The target is a cell wall hydrolase from Bacillaceae, or possibly one domain of it.

Target sequence: MKESSSTDNRFIKEEEKKLLARLVQAEAKGEPFEGKVAVADVVLNRVEHEQFPDTVKDVIYQKNAFEPVQNGSINEQASNEAVQAVETALIDKEQNEEFLYFYNPETATSQWIFSREVVKKIGNHAFAI

Starting minibinder sequence: QKLSKKELLKEMKDYIDENVDVSKVFGPPSEGNFYAMVDAHLKSDDDEKYDEAIEFLLEILEKAKEYKEAYDYFKEAYEAQ

Structure prediction before any mutation:
């Protein structure tokens, strides 16, 4: 069978895939497919980061972390495109950049995010470390 | 009154978690995802990261307007460092 290091492992449970897809739908509706994948990557990169929670569920439900959790849109059905974006993120071993945040540069107002290093821009979102 | 930066940051985060809807401070969508850095910075044992997080939380309290008393309290405690 497969022998692999722990770094090969972007595996999550089916229920967490569904949850992540709903988050992607809520946060990235209208964004290009690659932008949806990148939003999923933010969550997955956090799961792999030592100083964030170590499950998709706990990352998504961090207090005040994602507006769709607080306003209830996290409970709305994900589009097929959002589901596909999550599947793509799970098999994508790209990320030597390991961005942890995303924002819309045209609407964001936080001084903190503007001081972060932007490593990727896709659609309306900048992705930062 | 002589809290360490880490203790001050924790106290500020606890206050905001209890009292403030951060999603309404920065507007929709996505901007709230920065708030997650506060927990990461608390775990970092890095004094500069504590400063970054404290300043971010002060920004939240200042923008929220109705929390001026809390802003003044935490700002004063931070400046006493």
């Amino acid at each position: 069978m497969k022998e692999s290091s722990s770094t090969d492992n972007r595996f999550i449970k089916e229920e967490e895939k569904k949850l992540l897809a709903r988050l992607v739908q809520a946060e990235a509706k209208g964004e290009p497919f690659e932008g949806k994948v990148a939003v999923a990557d933010v969550v997955l990169n956090r799961v792999e980061h030592e100083q964030f929670p170590d499950t998709v569920k706990d990352v998504i439900y961090q207090k005040n972390a994602f507006e769709p959790v607080q306003n209830g849109s996290i409970n709305e059905q994900a589009s097929n495109e959002a589901v596909q974006a999550v599947e793509t993120a799970l098999i994508d071993k790209e990320q030597n950049e390991e961005f942890l945040y995303f924002y819309n540069p045209e609407t964001a107002t936080s001084q903190w995010i503007f001081s972060r290093e932007v490593v990727k821009k896709i659609g309306n979102h900048a992705f930062a470390i | 009154q002589k809290l360490s930066k880490k203790e001050l940051l924790k106290e500020m985060k606890d206050y905001i978690d209890e009292n403030v809807d951060v999603s309404k401070v920065f507007g929709p969508p996505s901007e709230g995802n920065f708030y997650a850095m506060v927990d990461a910075h608390l775990k970092s044992d890095d004094d500069e990261k504590y400063d970054e997080a404290i300043e971010f939380l002060l920004e939240i309290l200042e923008k929220a307007k109705e929390y001026k008393e809390a802003y003044d309290y935490f700002k004063e405690a931070y400046e006493a460092q």

Every structure and outcome here is a prediction, and none rests on a binding measurement.

Q: What happens when the first step mutates phenylalanine 34 to leucine, in the binder's second helix?

A: The mutation is predicted to improve binding. Phe34 lies against the target's Tyr103, Ser110, Trp112 and Ile113, whereas Leu34 keeps Ile113 and picks up Tyr101. The binder's His41 also settles against target Trp112. The smaller, branched side chain may fit this hydrophobic patch more easily, and this design becomes the current lead.

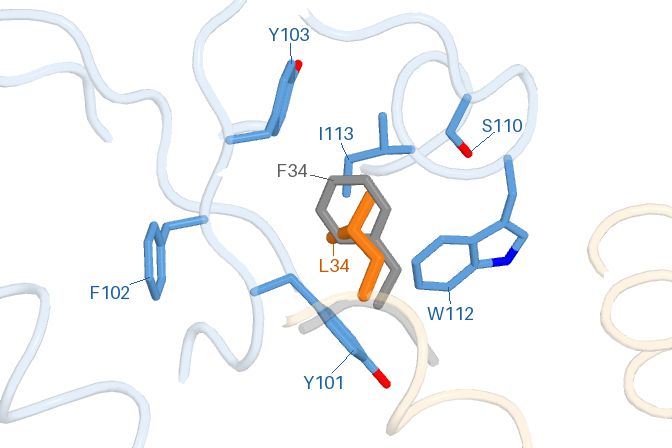
Phenylalanine 34 to leucine near target Tyr101, Tyr103, Trp112 and Ile113, with the old side chain gray, the new one orange and target residues blue. The close-ups each come from a single predicted structure, whose polar contacts are dashed; only those that persist from model to model count as bonds in the text.

Q: What about glycine 32 to alanine and histidine 41 to tyrosine in helix 2, with glutamate 62 to serine in helix 3?

A: The modelled interface improves. His41 only rests against the target's Trp112, while Tyr41 also hydrogen bonds to it and to Arg116. That tryptophan gains contact with binder Leu34 and loses packing with Glu52. Binder position 32 still only grazes the target, and 62 stays clear. Tyrosine's longer reach is a plausible explanation, though its effect is not isolated. All three mutations carry forward.

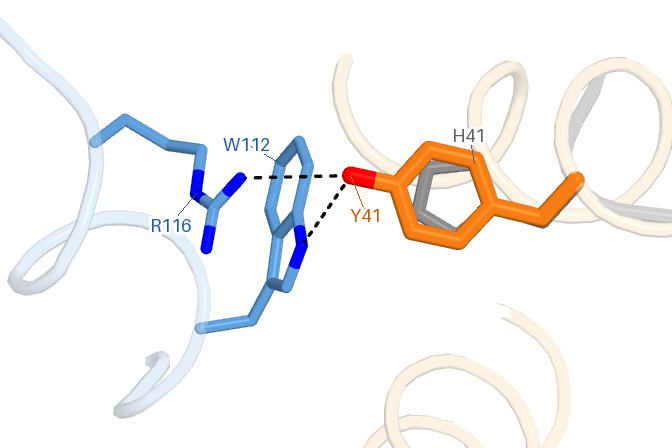
Histidine 41 to tyrosine, with target Trp112 and Arg116.

Q: How does helix 2 take glutamate 31 to valine, alanine 32 to leucine and methionine 37 to isoleucine?

A: Predicted binding is severely impaired. Glu31 packs against the target's Ala108 and hydrogen bonds to the Thr109 backbone; valine instead touches Tyr103 and Ile113. Leu32 spreads over target residues 64 to 67 and Ile37 keeps methionine's partners, but binder Tyr41 and Glu52 lose their hydrogen bonds to target Trp112. The added nonpolar contact apparently cannot compensate, and the current lead stands.

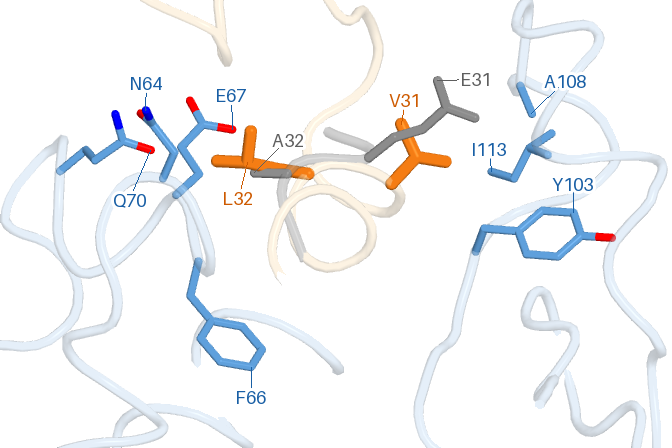
Glutamate 31 to valine and alanine 32 to leucine, near target Asn64, Glu67, Tyr103 and Ala108.

Q: Suppose we mutate asparagine 33 to aspartate and tyrosine 41 to isoleucine?

A: The modelled interface deteriorates sharply, leaving no reliable placement for the binder. Asn33 normally hydrogen bonds to the target's Arg46 and the backbones of Ala65 and Phe102. Aspartate lacks its side-chain hydrogen bond donor, and isoleucine cannot make Tyr41's polar contacts. Either loss could matter, and neither mutation is kept.

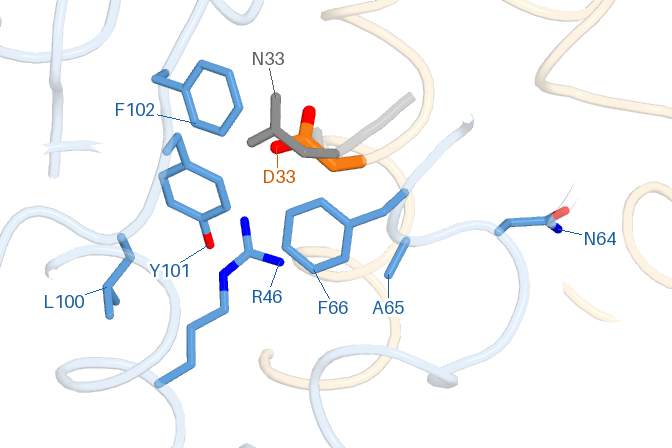
Asparagine 33 to aspartate, among target Arg46, Ala65, Phe66 and Phe102.

Q: What follows from glutamate 31 to glycine, with lysine 49 to tyrosine and glutamate 59 to histidine in helix 3?

A: This step is predicted to impair binding greatly, and the complex becomes too uncertain to read. In the current lead, binder Glu31 and Glu59 hold the backbone of the target's Thr109 and Gln111, respectively, while Lys49 merely brushes Gln51. Replacing both glutamates may release that stretch of the target.

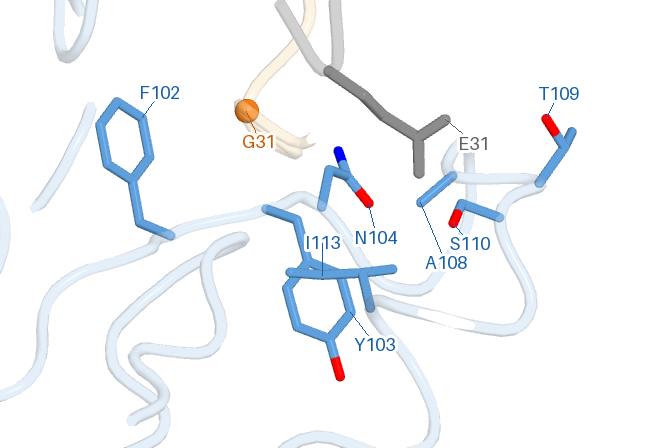
Glutamate 31 to glycine, beside target Ala108, Thr109 and Ser110.

Q: And glutamate 31 to tyrosine, paired with lysine 43 to threonine further along helix 2?

A: Again the modelled interface deteriorates badly. Tyr31 finds no lasting partner. Thr43 hydrogen bonds to the target's Gln51, where lysine only packs, and binder Ala32 and Asp39 gain contacts. These gains probably fail to make up for the glutamate, so the pair is dropped.

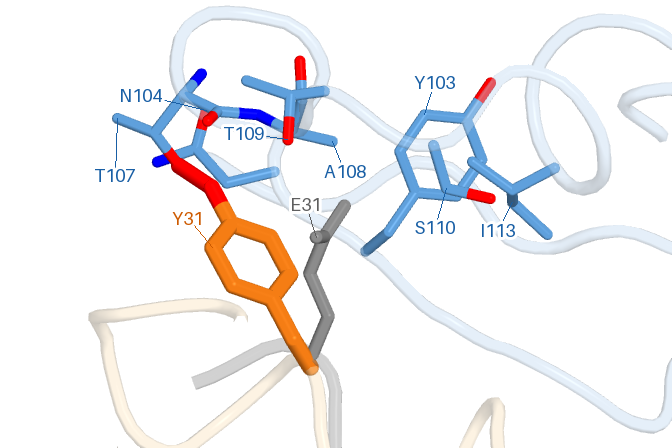
Glutamate 31 to tyrosine, near target Tyr103, Ala108 and Thr109.

Q: What does alanine 40 to isoleucine do on its own?

A: It is predicted to impair binding. Both side chains sit against the target's Gln51 and Phe52, so the bulk reaches no new partner. Some contacts form elsewhere, but hydrogen bonds from binder Asp17 to target Asn64 and binder Glu52 to target Trp112 disappear. Isoleucine may nudge helix 2 out of position, and alanine stays.

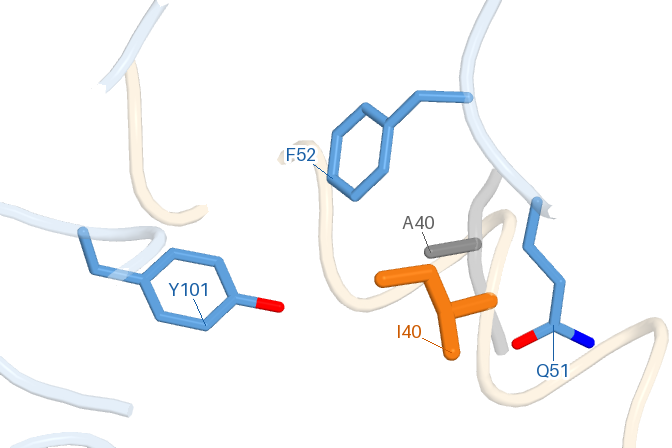
Alanine 40 to isoleucine, with target Gln51, Phe52 and Tyr101.

Q: Where do phenylalanine 26 to isoleucine, glutamate 31 to glutamine and tyrosine 41 to tryptophan take us?

A: The modelled interface deteriorates drastically, with no trustworthy binding arrangement. Phe26, in a binder loop, has little contact to lose. Glutamine keeps Glu31's length without its charge, and tryptophan replaces Tyr41's hydroxyl-bearing ring with a larger one. These two are the likelier causes, but the step cannot separate them.

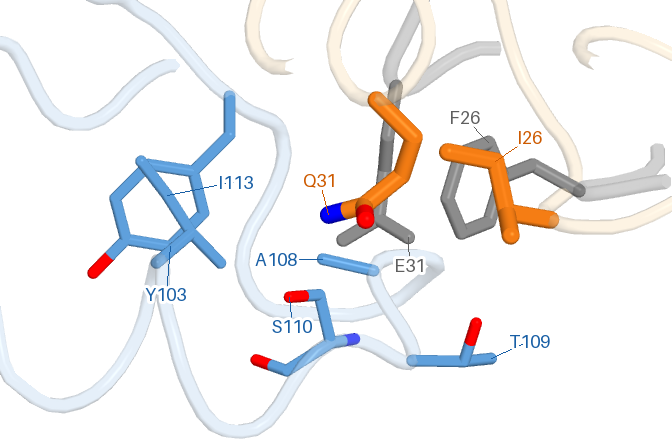
Glutamate 31 to glutamine and phenylalanine 26 to isoleucine, near target Ala108, Thr109 and Ser110.

Q: How about glutamate 31 to aspartate, asparagine 33 to aspartate and alanine 40 to leucine?

A: Together they are predicted to impair binding heavily, and again no dependable complex emerges. Asp31 keeps the charge but may fall short of the target's Thr109. Asp33 cannot donate a hydrogen bond to the target's Phe102 backbone, and Leu40 may crowd its Phe52. The current lead remains.

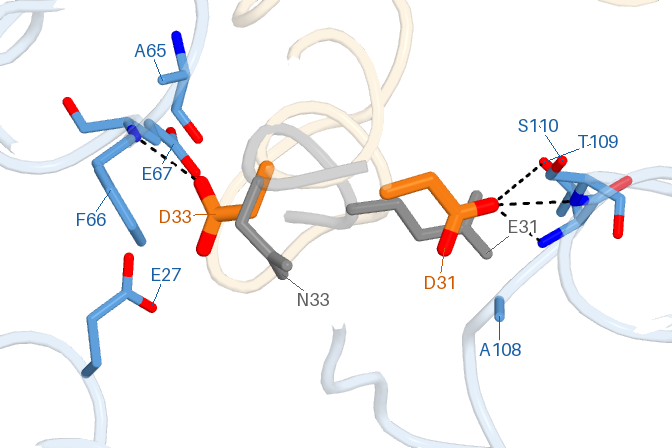
Asparagine 33 to aspartate and glutamate 31 to aspartate, near target Ala65, Phe66, Ala108 and Thr109.

Q: What if glutamate 31 to proline accompanies phenylalanine 56 to glutamine, in helix 3?

A: There is a large deterioration in the modelled interface. Pro31 makes no stable contact with the target. Gln56 stays against the target's Trp112, as phenylalanine does, and adds a hydrogen bond to Ser110. Losing the glutamate is the likelier cost, though the aromatic ring may count too.

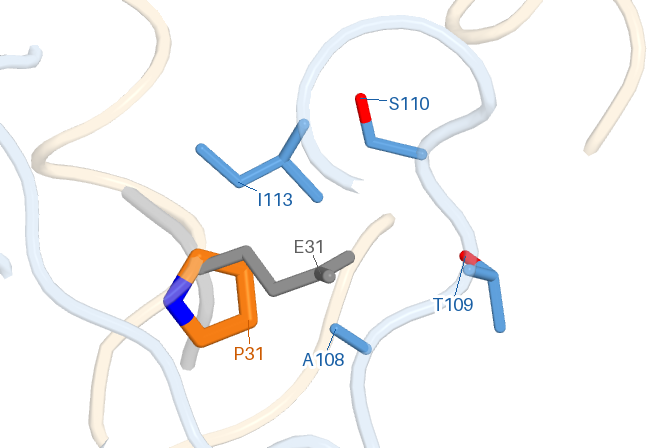
Glutamate 31 to proline, beside target Ala108, Thr109, Ser110 and Ile113.

Q: What does glutamate 31 to leucine do alone?

A: This single mutation is predicted to impair binding severely. Leucine touches the target's Ala108 and Tyr103 but cannot hydrogen bond to Thr109. Binder Tyr41 also loses its bond to target Trp112, although Glu59 gains one to Ser110. Here the cost belongs to position 31, suggesting that hydrophobic packing cannot replace a carboxylate against this target loop.

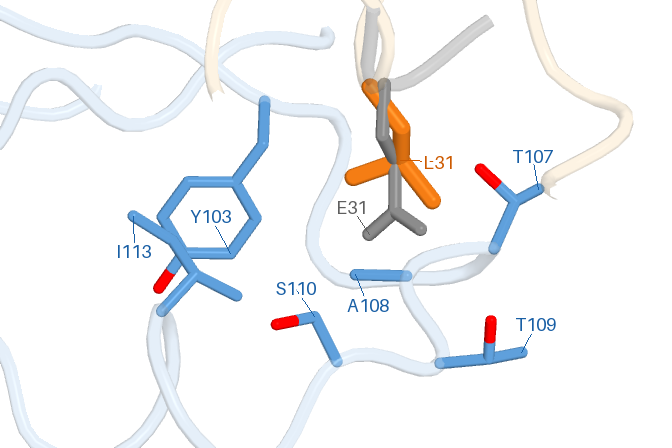
Glutamate 31 to leucine, with target Tyr103, Ala108 and Thr109.

Q: And valine 20 to serine, in the loop after helix 1, with glutamate 31 to tyrosine?

A: The modelled interface deteriorates steeply. Ser20 gives up valine's faint contact with the target's Asn64, and binder Ser23 and Glu59 each lose a packing contact. This time Tyr31 does hydrogen bond to target Thr109, backbone included. A bond there is apparently not enough; glutamate's charge and shape may both matter.

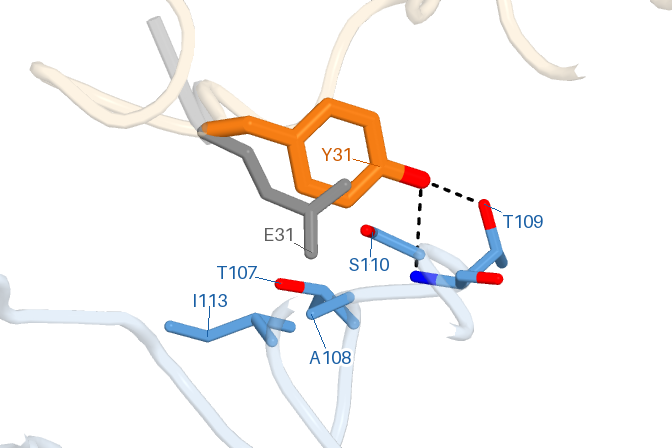
Glutamate 31 to tyrosine, near target Ala108, Thr109 and Ser110.

Q: What comes of serine 30 to asparagine and alanine 32 to tyrosine, early in helix 2?

A: Predicted binding is essentially unchanged. Asn30 trades the target's Glu67 for Phe102 and His125, while Tyr32 covers target residues 64 to 67 and hydrogen bonds to Asn64 and Gln70. However, binder Asn33 loses its backbone bond to target Ala65, which may offset the gains. Neither mutation is adopted.

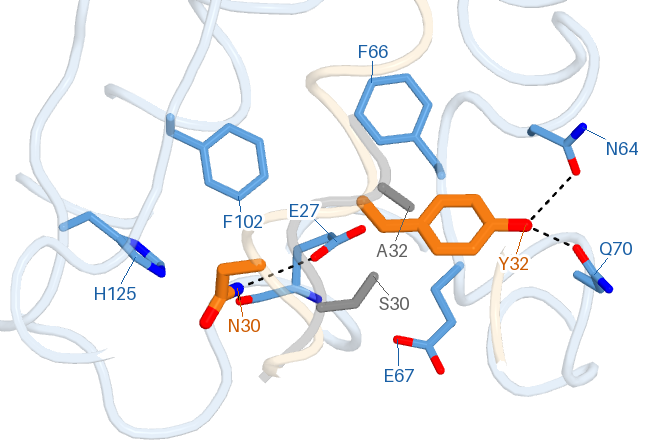
Alanine 32 to tyrosine and serine 30 to asparagine, with target Asn64, Gln70, Phe102 and His125.

Q: How does proline 29 to glutamine fare, at the start of helix 2?

A: The modelled interface holds about level. Proline rests on the target's Thr107, whereas glutamine only skims Glu67, and binder Glu59 loses its packing against target Gln111. These contacts seem to contribute little, and the current lead keeps its proline.

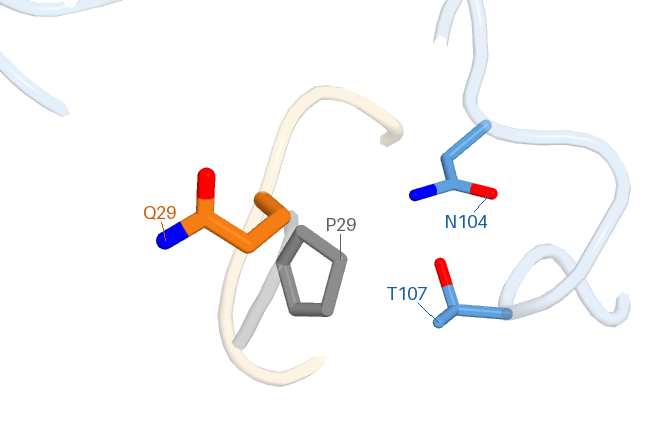
Proline 29 to glutamine, near target Asn104 and Thr107.

Q: What about alanine 32 to lysine, leucine 34 to phenylalanine and tyrosine 41 to histidine?

A: The combination is predicted to impair binding. Lys32 forms a salt bridge with the target's Glu67 and a hydrogen bond with Gln70. But Phe34 gives up target Tyr101 for Tyr103 and Ser110, and His41 loses both of tyrosine's hydrogen bonds. Restoring those two starting residues probably costs more than the lysine offers, so all three are discarded.

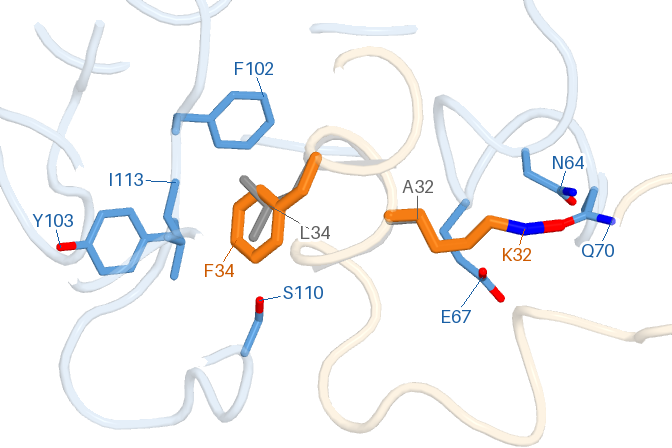
Leucine 34 to phenylalanine and alanine 32 to lysine, with target Glu67, Gln70, Tyr103 and Ile113.

Q: Suppose we mutate proline 28 to aspartate, just before helix 2, and alanine 36 to proline, within it?

A: The modelled interface improves. Pro36 packs against the target's Gln62 and Ala65, which alanine hardly reaches, and Asp28 lightly touches Asn104 and Thr107, where proline has no steady partner. The backbones of binder Val20 and Val22 now hydrogen bond to target Asn64, and binder Ser30 bonds to target Glu27, while Asp17, Ala40 and Glu59 each lose a contact. Proline usually strains a helix, but its ring may fit snugly here, and aspartate may cap the helix's start. Neither can be credited alone, and both join the current lead.

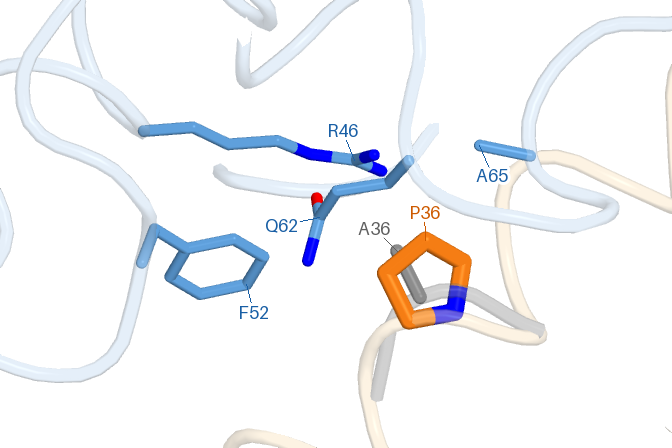
Alanine 36 to proline, among target Arg46, Phe52, Gln62 and Ala65.

Q: What happens with aspartate 17 to leucine in helix 1 and lysine 43 to proline in helix 2?

A: Binding is predicted to be greatly impaired, and the binder's position becomes uncertain. Asp17 lies against the target's Lys63, so leucine removes a complementary charge. Proline replaces the lysine resting on target Gln51 and may distort the helix. Either could be responsible, and both are dropped.

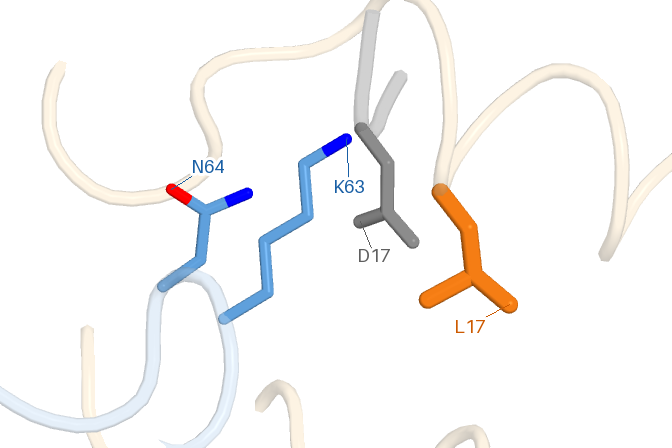
Aspartate 17 to leucine, beside target Lys63 and Asn64.

The best design is therefore the one from step 16, with Asp28, Ala32, Leu34, Pro36, Tyr41 and Ser62. Its modelled interface is confident and greatly improved over the start.

Final sequence: QKLSKKELLKEMKDYIDENVDVSKVFGDPSEANLYPMVDAYLKSDDDEKYDEAIEFLLEILSKAKEYKEAYDYFKEAYEAQ

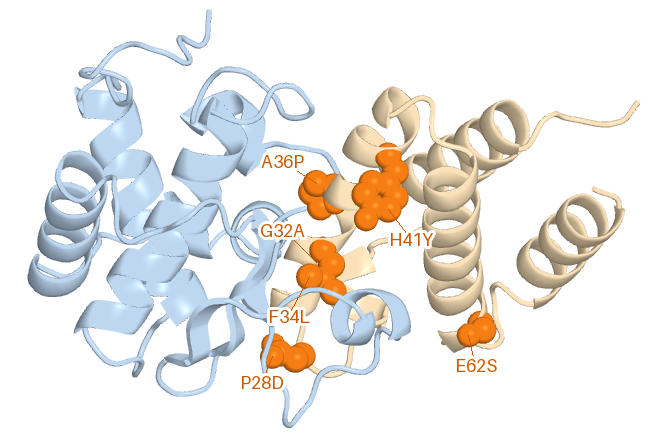
The final complex, with the target pale blue, the binder pale orange and side chains that differ from the start as orange spheres.

The predictions favor a binder whose second helix carries the interface. They most clearly favor glutamate at 31, against the backbone of the target's Thr109 and Ser110: every design replacing it fares far worse, though only leucine is tested alone. They also favor asparagine at 33, bonding to target Arg46, Ala65 and Phe102, although its replacement always comes with other mutations.

Around the target's Tyr101, Trp112 and Ile113, the preferred design uses leucine at 34 and methionine at 37. Tyrosine at 41 and glutamate at 52 supply polar contacts to target Trp112 and Arg116, and glutamate at 59 holds the Gln111 backbone. Position 40 is best kept small, and proline at 36 is favored in combination with aspartate at 28.

The predictions argue against trading these polar contacts for hydrophobic bulk, and against pairing leucine at 17 with proline at 43. Extra contacts from positions 30 and 32 bring no net predicted gain in the combinations tried.